# Mutating a minibinder against RcnR

The target is the transcriptional repressor RcnR from Citrobacter koseri.

Target sequence: MSHTIRDKQKLKARASKIQGQVVALKKMLDEPHECAAVLQQIAAIRGAVNGLMREVIKGHLTEHIVHQSDEVKREDDLEVILKVLDSYIK

Starting binder sequence: HLSRLERFALDVIEVLGASSDPNSDDPEGVTVLPMPANPDITYLSIVFPGDVEAVLRVVRRVAEKHGVDLEVVEEQPEKDGDPALLVVEARPRQ

A model of the two together, with the target as the first chain:
């Protein structure tokens, strides 16, 4: 997980963009004949969520692998991220 | 040729100095969400650091310039490190 205030603000901004997309999706669902647009919006939201996940993973690797000098902690943190990747990539 | 809503959206992006790139790390951004089956409706989702009321005033001014009616769908002020969020529904004025 990202540790700096600036990194957290960037992640929150990405989350807020996803929130806005979801708000618009709900309005699209109220409109008849927008099925293709709804599907397109869902795909965009999925891409935005994947982008957010990628940024979180990058932050975790940077903080806990690259900048961690303790070998045991580095190995422990790597195992955590490998389990996440195994679950994500199947 | 661009529609009135498309020109409105581009002008909002320009006036706010905002990025429309979804991959940008910039905390500011305008997302334009058109309705293909109903071209008389577009949603704008705006994430912006600062005062949401000031951003809304700017968006309303641009809307008047283009003859666009707005409905505020979501308005969340900046809080606890979260940027402000504004979602509007835009329709051309009849």
């Amino acid at each position: 997980m990202s540790h700096t205030i600036r990194d957290k603000q960037k992640l929150k901004a990405r989350a807020s963009k996803i929130q806005g997309q979801v708000v618009a999706l709900k309005k699209m669902l109220d409109e008849p004949h927008e099925c293709a647009a709804v599907l397109q919006q869902i795909a965009a939201i999925r891409g935005a969520v994947n982008g957010l996940m990628r940024e979180v993973i990058k932050g975790h690797l940077t903080e806990h692998i690259v900048h961690q000098s303790d070998e045991v902690k580095r190995e422990d943190d790597l195992e955590v991220i490998l389990k996440v990747l195994d679950s994500y990539i199947k | 040729h661009l529609s009135r809503l498309e020109r409105f959206a581009l002008d909002v992006i320009e006036v706010l100095g905002a990025s429309s790139d979804p991959n940008s790390d910039d905390p500011e951004g305008v997302t334009v969400l058109p309705m293909p089956a109903n071209p008389d409706i577009t949603y704008l989702s705006i994430v912006f650091p600062g005062d949401v009321e000031a951003v809304l005033r700017v968006v309303r001014r641009v809307a008047e310039k283009h003859g666009v009616d707005l409905e505020v769908v979501e308005e969340q002020p900046e809080k606890d490190g979260d940027p402000a969020l504004l979602v509007v529904e835009a329709r051309p004025r009849q």

All structures and binding outcomes here are predictions from modelling, not measurements.

## L33Y, M35R, V73Q and V87Y

What happens when hydrophobic residues in binder strands 1, 3 and 4 give way to more polar ones?

Prediction: Affinity stays about the same. Neither this variant nor the starting binder can be placed reliably on RcnR, so contacts offer no explanation. The start remains the working design.

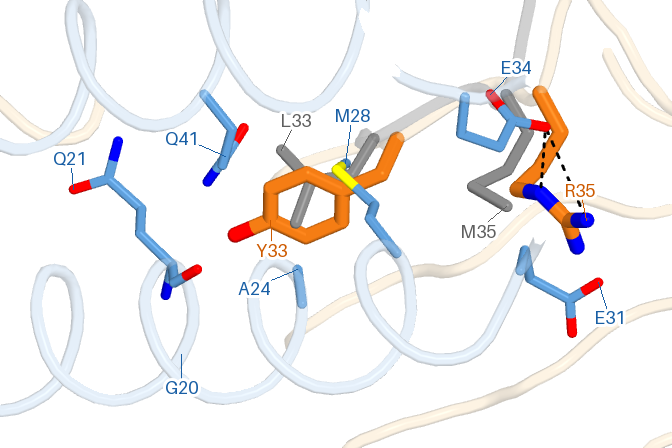
L33Y and M35R near target Q21, A24 and M28, with old side chains gray, new ones orange and target residues blue. Each close-up shows one of several predicted models, with close polar atoms joined by dashes; a bond that most other predictions lack is treated as absent in the text.

## I41H and Y43D

Does strand 2 benefit from histidine in place of isoleucine and aspartate in place of tyrosine?

Prediction: The variant is expected to bind about as well as before. Its position on the target is still uncertain, and neither mutation is kept.

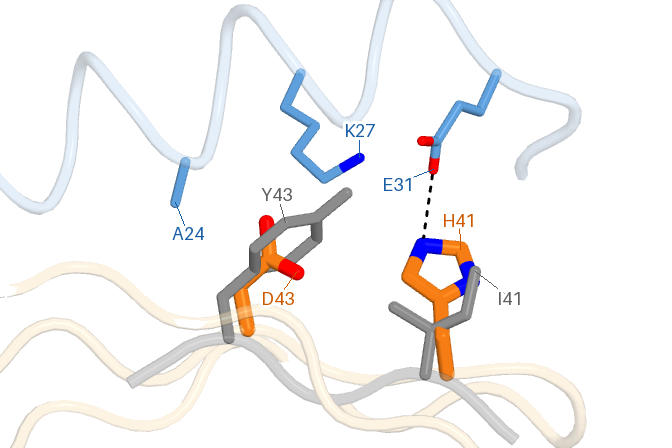
Y43D and I41H with target A24, K27 and E31.

## M35A and D80E

What comes of trimming a strand 1 methionine and lengthening an acidic loop side chain?

Prediction: Modelled binding is probably weaker. There is no dependable binding arrangement to suggest why, and the working design stands.

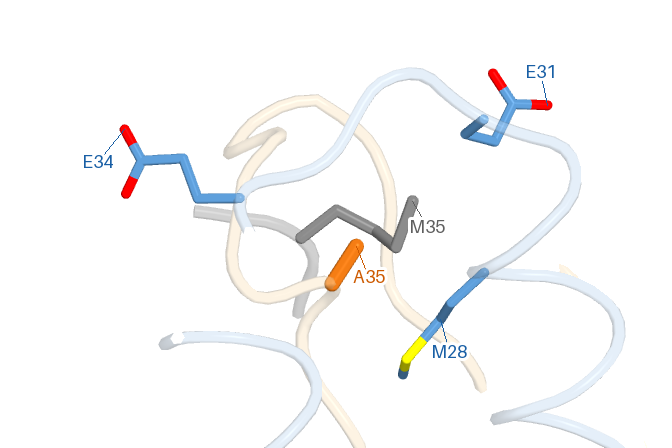
M35A with target M28, E31 and E34.

## S24D, L33Q, T42W and Q76E

How does the binder fare with new acids in a loop and strand 3, glutamine in strand 1 and tryptophan in strand 2?

Prediction: It is predicted to bind worse. Its placement remains unresolved, so the loss cannot be traced to a contact. The mutations are dropped.

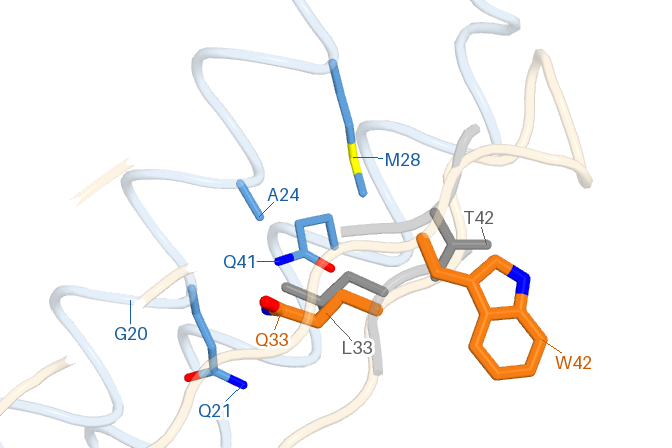
L33Q and T42W with target Q21, A24, M28 and Q41.

## N23D, S24A and L33Q

What if strand 1's L33Q comes with N23D and S24A in the preceding loop?

Prediction: Computed affinity rises sharply, and this becomes the working design. The binder now takes up a defined position. Its D23 forms a salt bridge and a backbone hydrogen bond with target R14, while the backbone of its A24 bonds to target K17. Binder Q33 only grazes target Q21.

An acidic loop plausibly suits this basic stretch of target helix, though no mutation is tested alone.

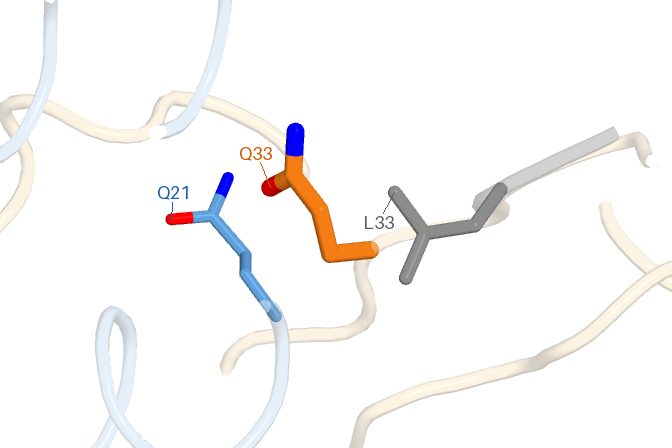
L33Q beside target Q21, with the old binder laid onto the new pose.

## P27H and P83L

What follows when two loop prolines become histidine and leucine?

Prediction: The variant is predicted to bind far more weakly and is set aside. Binder P27 rests against target R6, Q9 and K10, and binder P83 against target S16. After the mutations, the model no longer settles on a placement. Lost proline rigidity is a doubtful explanation, since later variants tolerate other residues at each site.

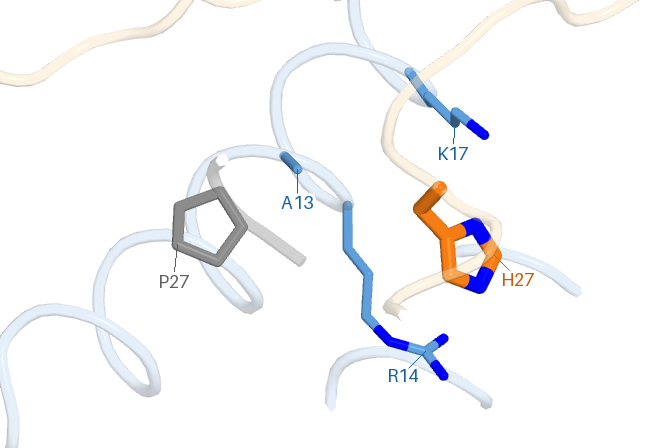
P27H with target A13, R14 and K17, the old binder superimposed on the new pose.

## P27D, E28D, R61A and D82S

How do the loop mutations P27D, E28D and D82S combine with R61A in helix 2?

Prediction: Modelled affinity falls steeply, so the working design is unchanged. Binder D27 gains a salt bridge to target R6, and the backbone of D28 bonds to target K17. However, binder S82 cannot keep aspartate's bridge to target K12, and binder D23 loses its bridge to target R14. Position 61 has no lasting target contact either way.

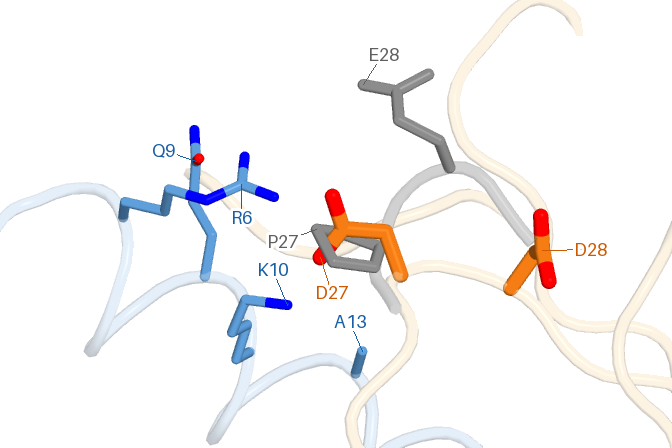
P27D and E28D with target R6, Q9, K10 and A13.

## P27D, P39K, E74Y and D82S

What if P27D and D82S instead accompany P39K in a loop and E74Y in strand 3?

Prediction: This variant is predicted to bind slightly more tightly and becomes the working design. Binder D27 pairs with target R6, and binder Y74 adds a hydrogen bond to target Q19 while still lying against V23. The bridge to target K12 is again lost, and binder K39 makes no stable contact. Binder D25 switches its salt bridge from target R14 to K10.

The contrast suggests that E28D or R61A hurts the previous variant, or that P39K or E74Y compensates here.

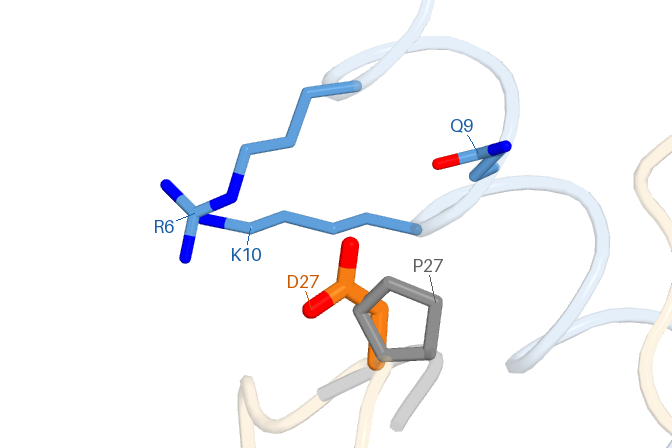
P27D with target R6, Q9 and K10.

## Q33N and G81D

Do a shorter amide in strand 1 and an aspartate replacing a loop glycine make a difference?

Prediction: Computed affinity hardly moves, and neither mutation is retained. Binder D81 gains a salt bridge to target K8, but N33 has less contact with target Q21, and binder P22 loses its backbone bond to target K17. These changes may cancel.

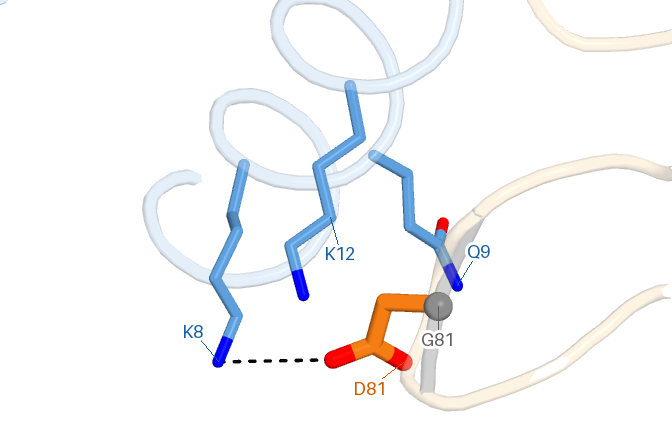
G81D with target K8, Q9 and K12.

## M35Q and Y43S

What do a polar glutamine in strand 1 and a small serine in strand 2 do?

Prediction: The variant is predicted to bind far worse and is discarded. Binder M35 lies against target Q21, A24 and Q41, whereas Q35 meets target M28. Binder Y43 covers target A24, K27 and M28, but S43 only brushes A24. Losing nonpolar cover over this helix is a likely cost, though the mutations cannot be judged separately.

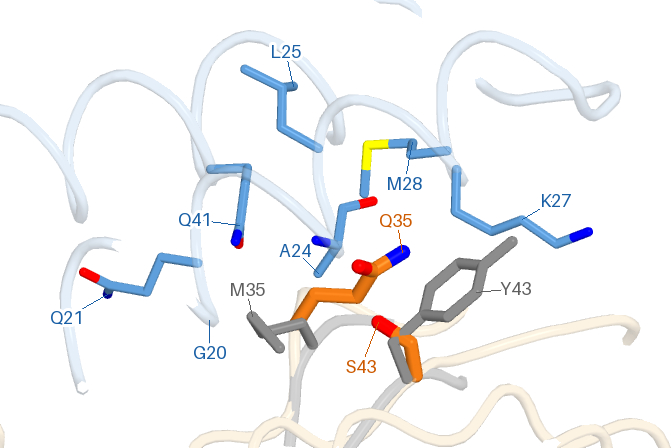
M35Q and Y43S with target Q21, A24, K27, M28 and Q41.

## Y43L, V47S and P83I

How does leucine fare at position 43, alongside serine in the same strand and isoleucine in a loop?

Prediction: Expected binding is essentially unchanged, and the working design stays. Binder L43 preserves the packing on target A24, K27 and M28, without tyrosine's hydrogen bond to the K27 backbone. Binder S47 and I83 both give up packing against target S16, and binder D23 lets go of target R14. Such losses could mask a benefit from leucine.

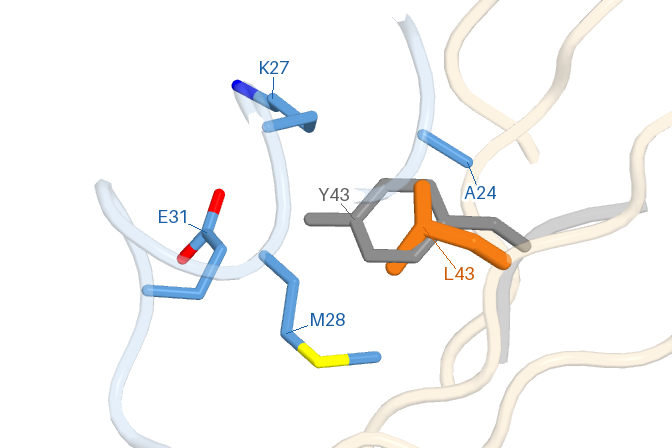
Y43L with target A24, K27, M28 and E31.

## Q33N, M35Y and R91Y

What results from combining Q33N with tyrosines in strands 1 and 4?

Prediction: A large fall in modelled affinity rules this variant out. Binder Y35 keeps methionine's packing partners and bonds to the backbone of target G20 and Q21, while binder N33 shifts to target K17. Binder Y91 loses arginine's salt bridge to target E31, and the bridge from binder D27 to target R6 also disappears. The lost charge pairs may outweigh the new hydrogen bonds.

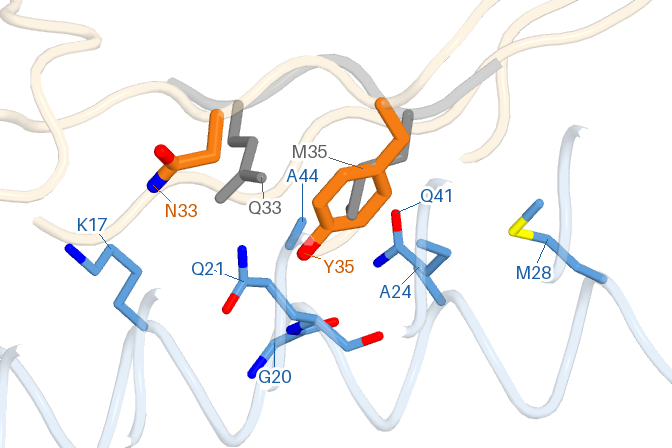
M35Y and Q33N with target K17, G20, Q21, A24 and Q41.

## P36V, N38Q and P83L

What is the effect of P36V and N38Q in strand 1, with P83L in a loop?

Prediction: The variant is predicted to bind more weakly and is not kept. Binder N38 hydrogen-bonds to the backbone of target P32; the longer Q38 does not, perhaps because its amide overshoots. Binder L83 sits more loosely on target A13 and S16 than proline does, and position 36 stays marginal.

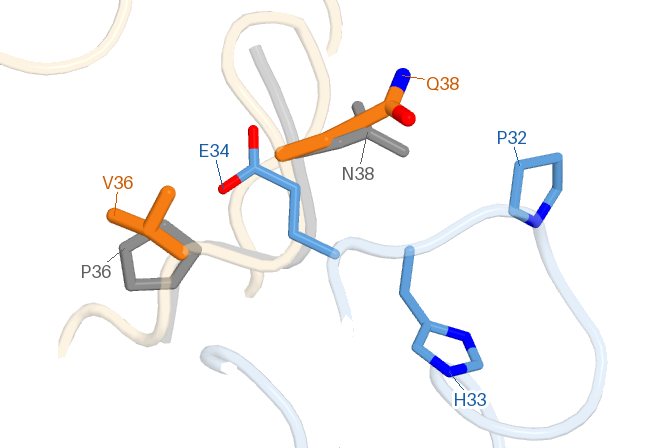
N38Q and P36V with target P32, H33 and E34.

## D27P and Y74E

What if loop position 27 and strand 3 position 74 return to their starting residues?

Prediction: Modelled affinity holds roughly level, and the working design keeps D27 and Y74. The reversal removes their salt bridge to target R6 and hydrogen bond to target Q19, respectively. Binder Q76 takes over bonding to Q19 and binder V87 settles against target A24, which may compensate.

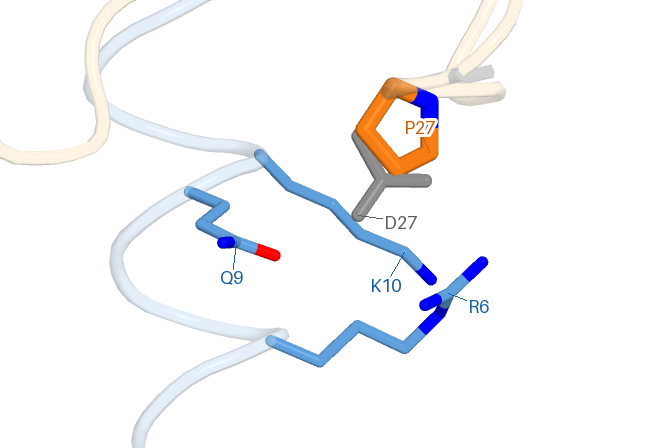
D27P with target R6, Q9 and K10.

## D27Y, S45N, V73E and E89H

How does a loop tyrosine fare together with mutations across strands 2, 3 and 4?

Prediction: The variant is expected to bind far worse and is dropped. In the working design, binder D27 pairs with target R6, S45 rests on target G20, V73 lies against target K27, and E89 sits near the like-charged target E31. The variant has no reliable placement. Asparagine might crowd the close approach to G20, but the cause is unresolved.

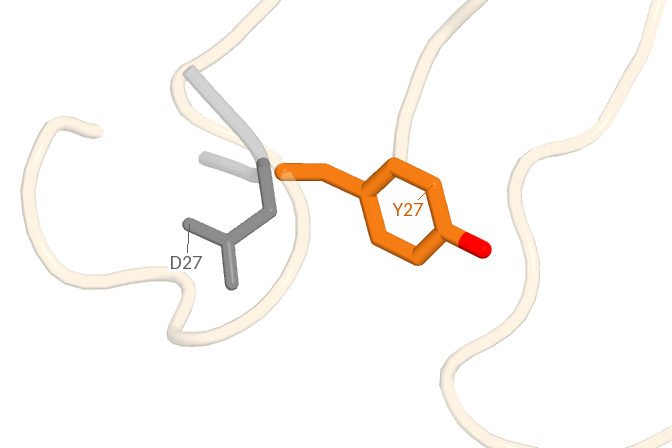
D27Y, with the old binder laid onto the new pose and no target residue near enough to draw.

## P22L, I41F and G81N

What do larger side chains in two loops and at strand 2 position 41 bring?

Prediction: Computed affinity falls, and the working design stands. Binder L22 trades a backbone bond to target K17 for packing on K17 and Q21. Binder F41 reaches target P32 as well as E31, and binder N81 leans on target Q9. Elsewhere, binder Q33 loses its packing on target Q21. These mixed changes do not clearly explain the decline.

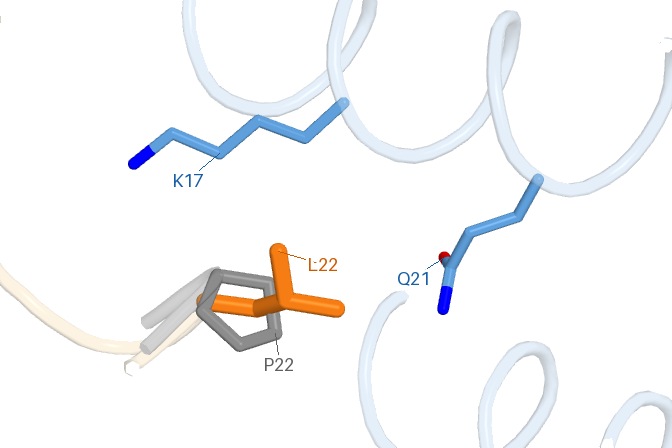
P22L with target K17 and Q21.

## T31Y and Y43L

What happens when strand 2's Y43L is paired with a tyrosine in strand 1?

Prediction: The variant is predicted to bind better and becomes the working design. Binder Y31 lies against target K17 without threonine's hydrogen bond, and binder L43 again covers target A24, K27 and M28. Binder E71 gains a salt bridge to target K27, though it also nears the acidic E31, and binder A37 meets target H33.

Both mutations give up hydrogen bonds, suggesting that packing matters more at these sites. Neither can take sole credit.

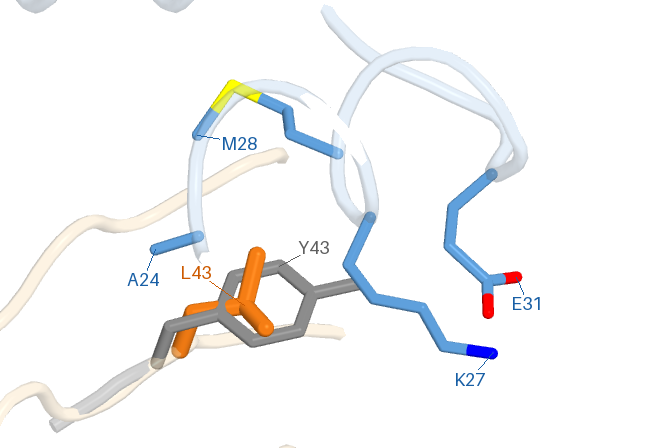
Y43L beside target A24, K27, M28 and E31.

## D25E, D27Q, Y31E and A37H

How does the binder respond to replacing two loop aspartates while adding glutamate and histidine to strand 1?

Prediction: It is expected to bind far more weakly, and the mutations are rejected. Binder Q27 bonds to target Q9 in place of the salt bridge to R6. Binder E25 pairs with target K10 rather than R14, and binder D23 also loses its R14 bridge. Binder E31 moves from target K17 to Q21, while binder H37 bonds to target H33 and E34 but leaves M28. Disrupted charge pairing in the loop is a plausible cause.

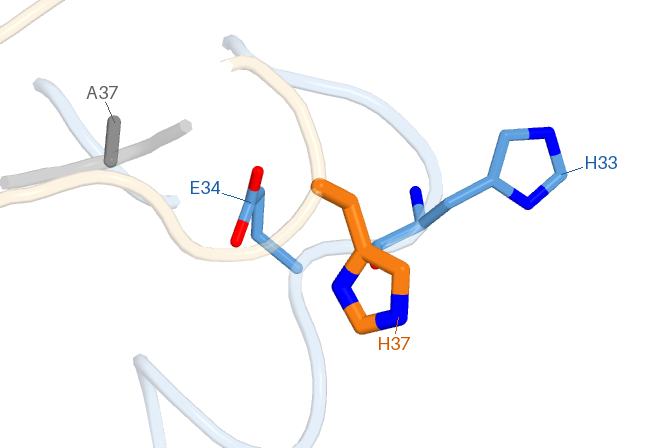
A37H with target H33 and E34, the old binder overlaid on the new pose.

## The final design

The best design overall is the T31Y and Y43L variant, which also inherits N23D, S24A, P27D, L33Q, P39K, E74Y and D82S. It is predicted to bind far better than the start, with moderate confidence in the modelled interface.

Final sequence: HLSRLERFALDVIEVLGASSDPDADDDEGVYVQPMPANKDITLLSIVFPGDVEAVLRVVRRVAEKHGVDLEVVYEQPEKDGSPALLVVEARPRQ

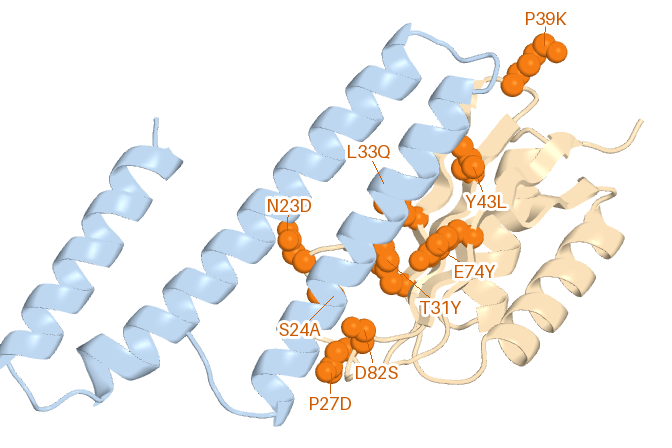
The final complex, with the target pale blue, the binder pale orange and side chains that differ from the start as orange spheres.

## What does RcnR want from a binder?

The predictions favor an acidic loop facing the target's basic helix: binder D23 and D25 pair with target R14, and binder D27 and E28 with target R6. Proline is also tolerated at binder position 27.

Across target Q21, A24, K27 and M28, they favor substantial nonpolar side chains, with methionine at binder position 35 and leucine or tyrosine at 43. Binder Y31 covers target K17, the small S45 fits against target G20, and Y74 and V87 meet target V23. Farther along, binder N38 bonds to the backbone of target P32, E71 pairs with target K27, and R91 with target E31.

Because mutations come in groups, the cautions are inferences. The predictions argue against combining a polar residue at binder position 35 with a small one at 43, lengthening N38, removing the charge of R91, or disrupting the loop's pairing with target R6 and R14 together. Extra bulk or hydrogen bonds do not reliably raise predicted affinity, since contacts elsewhere often give way.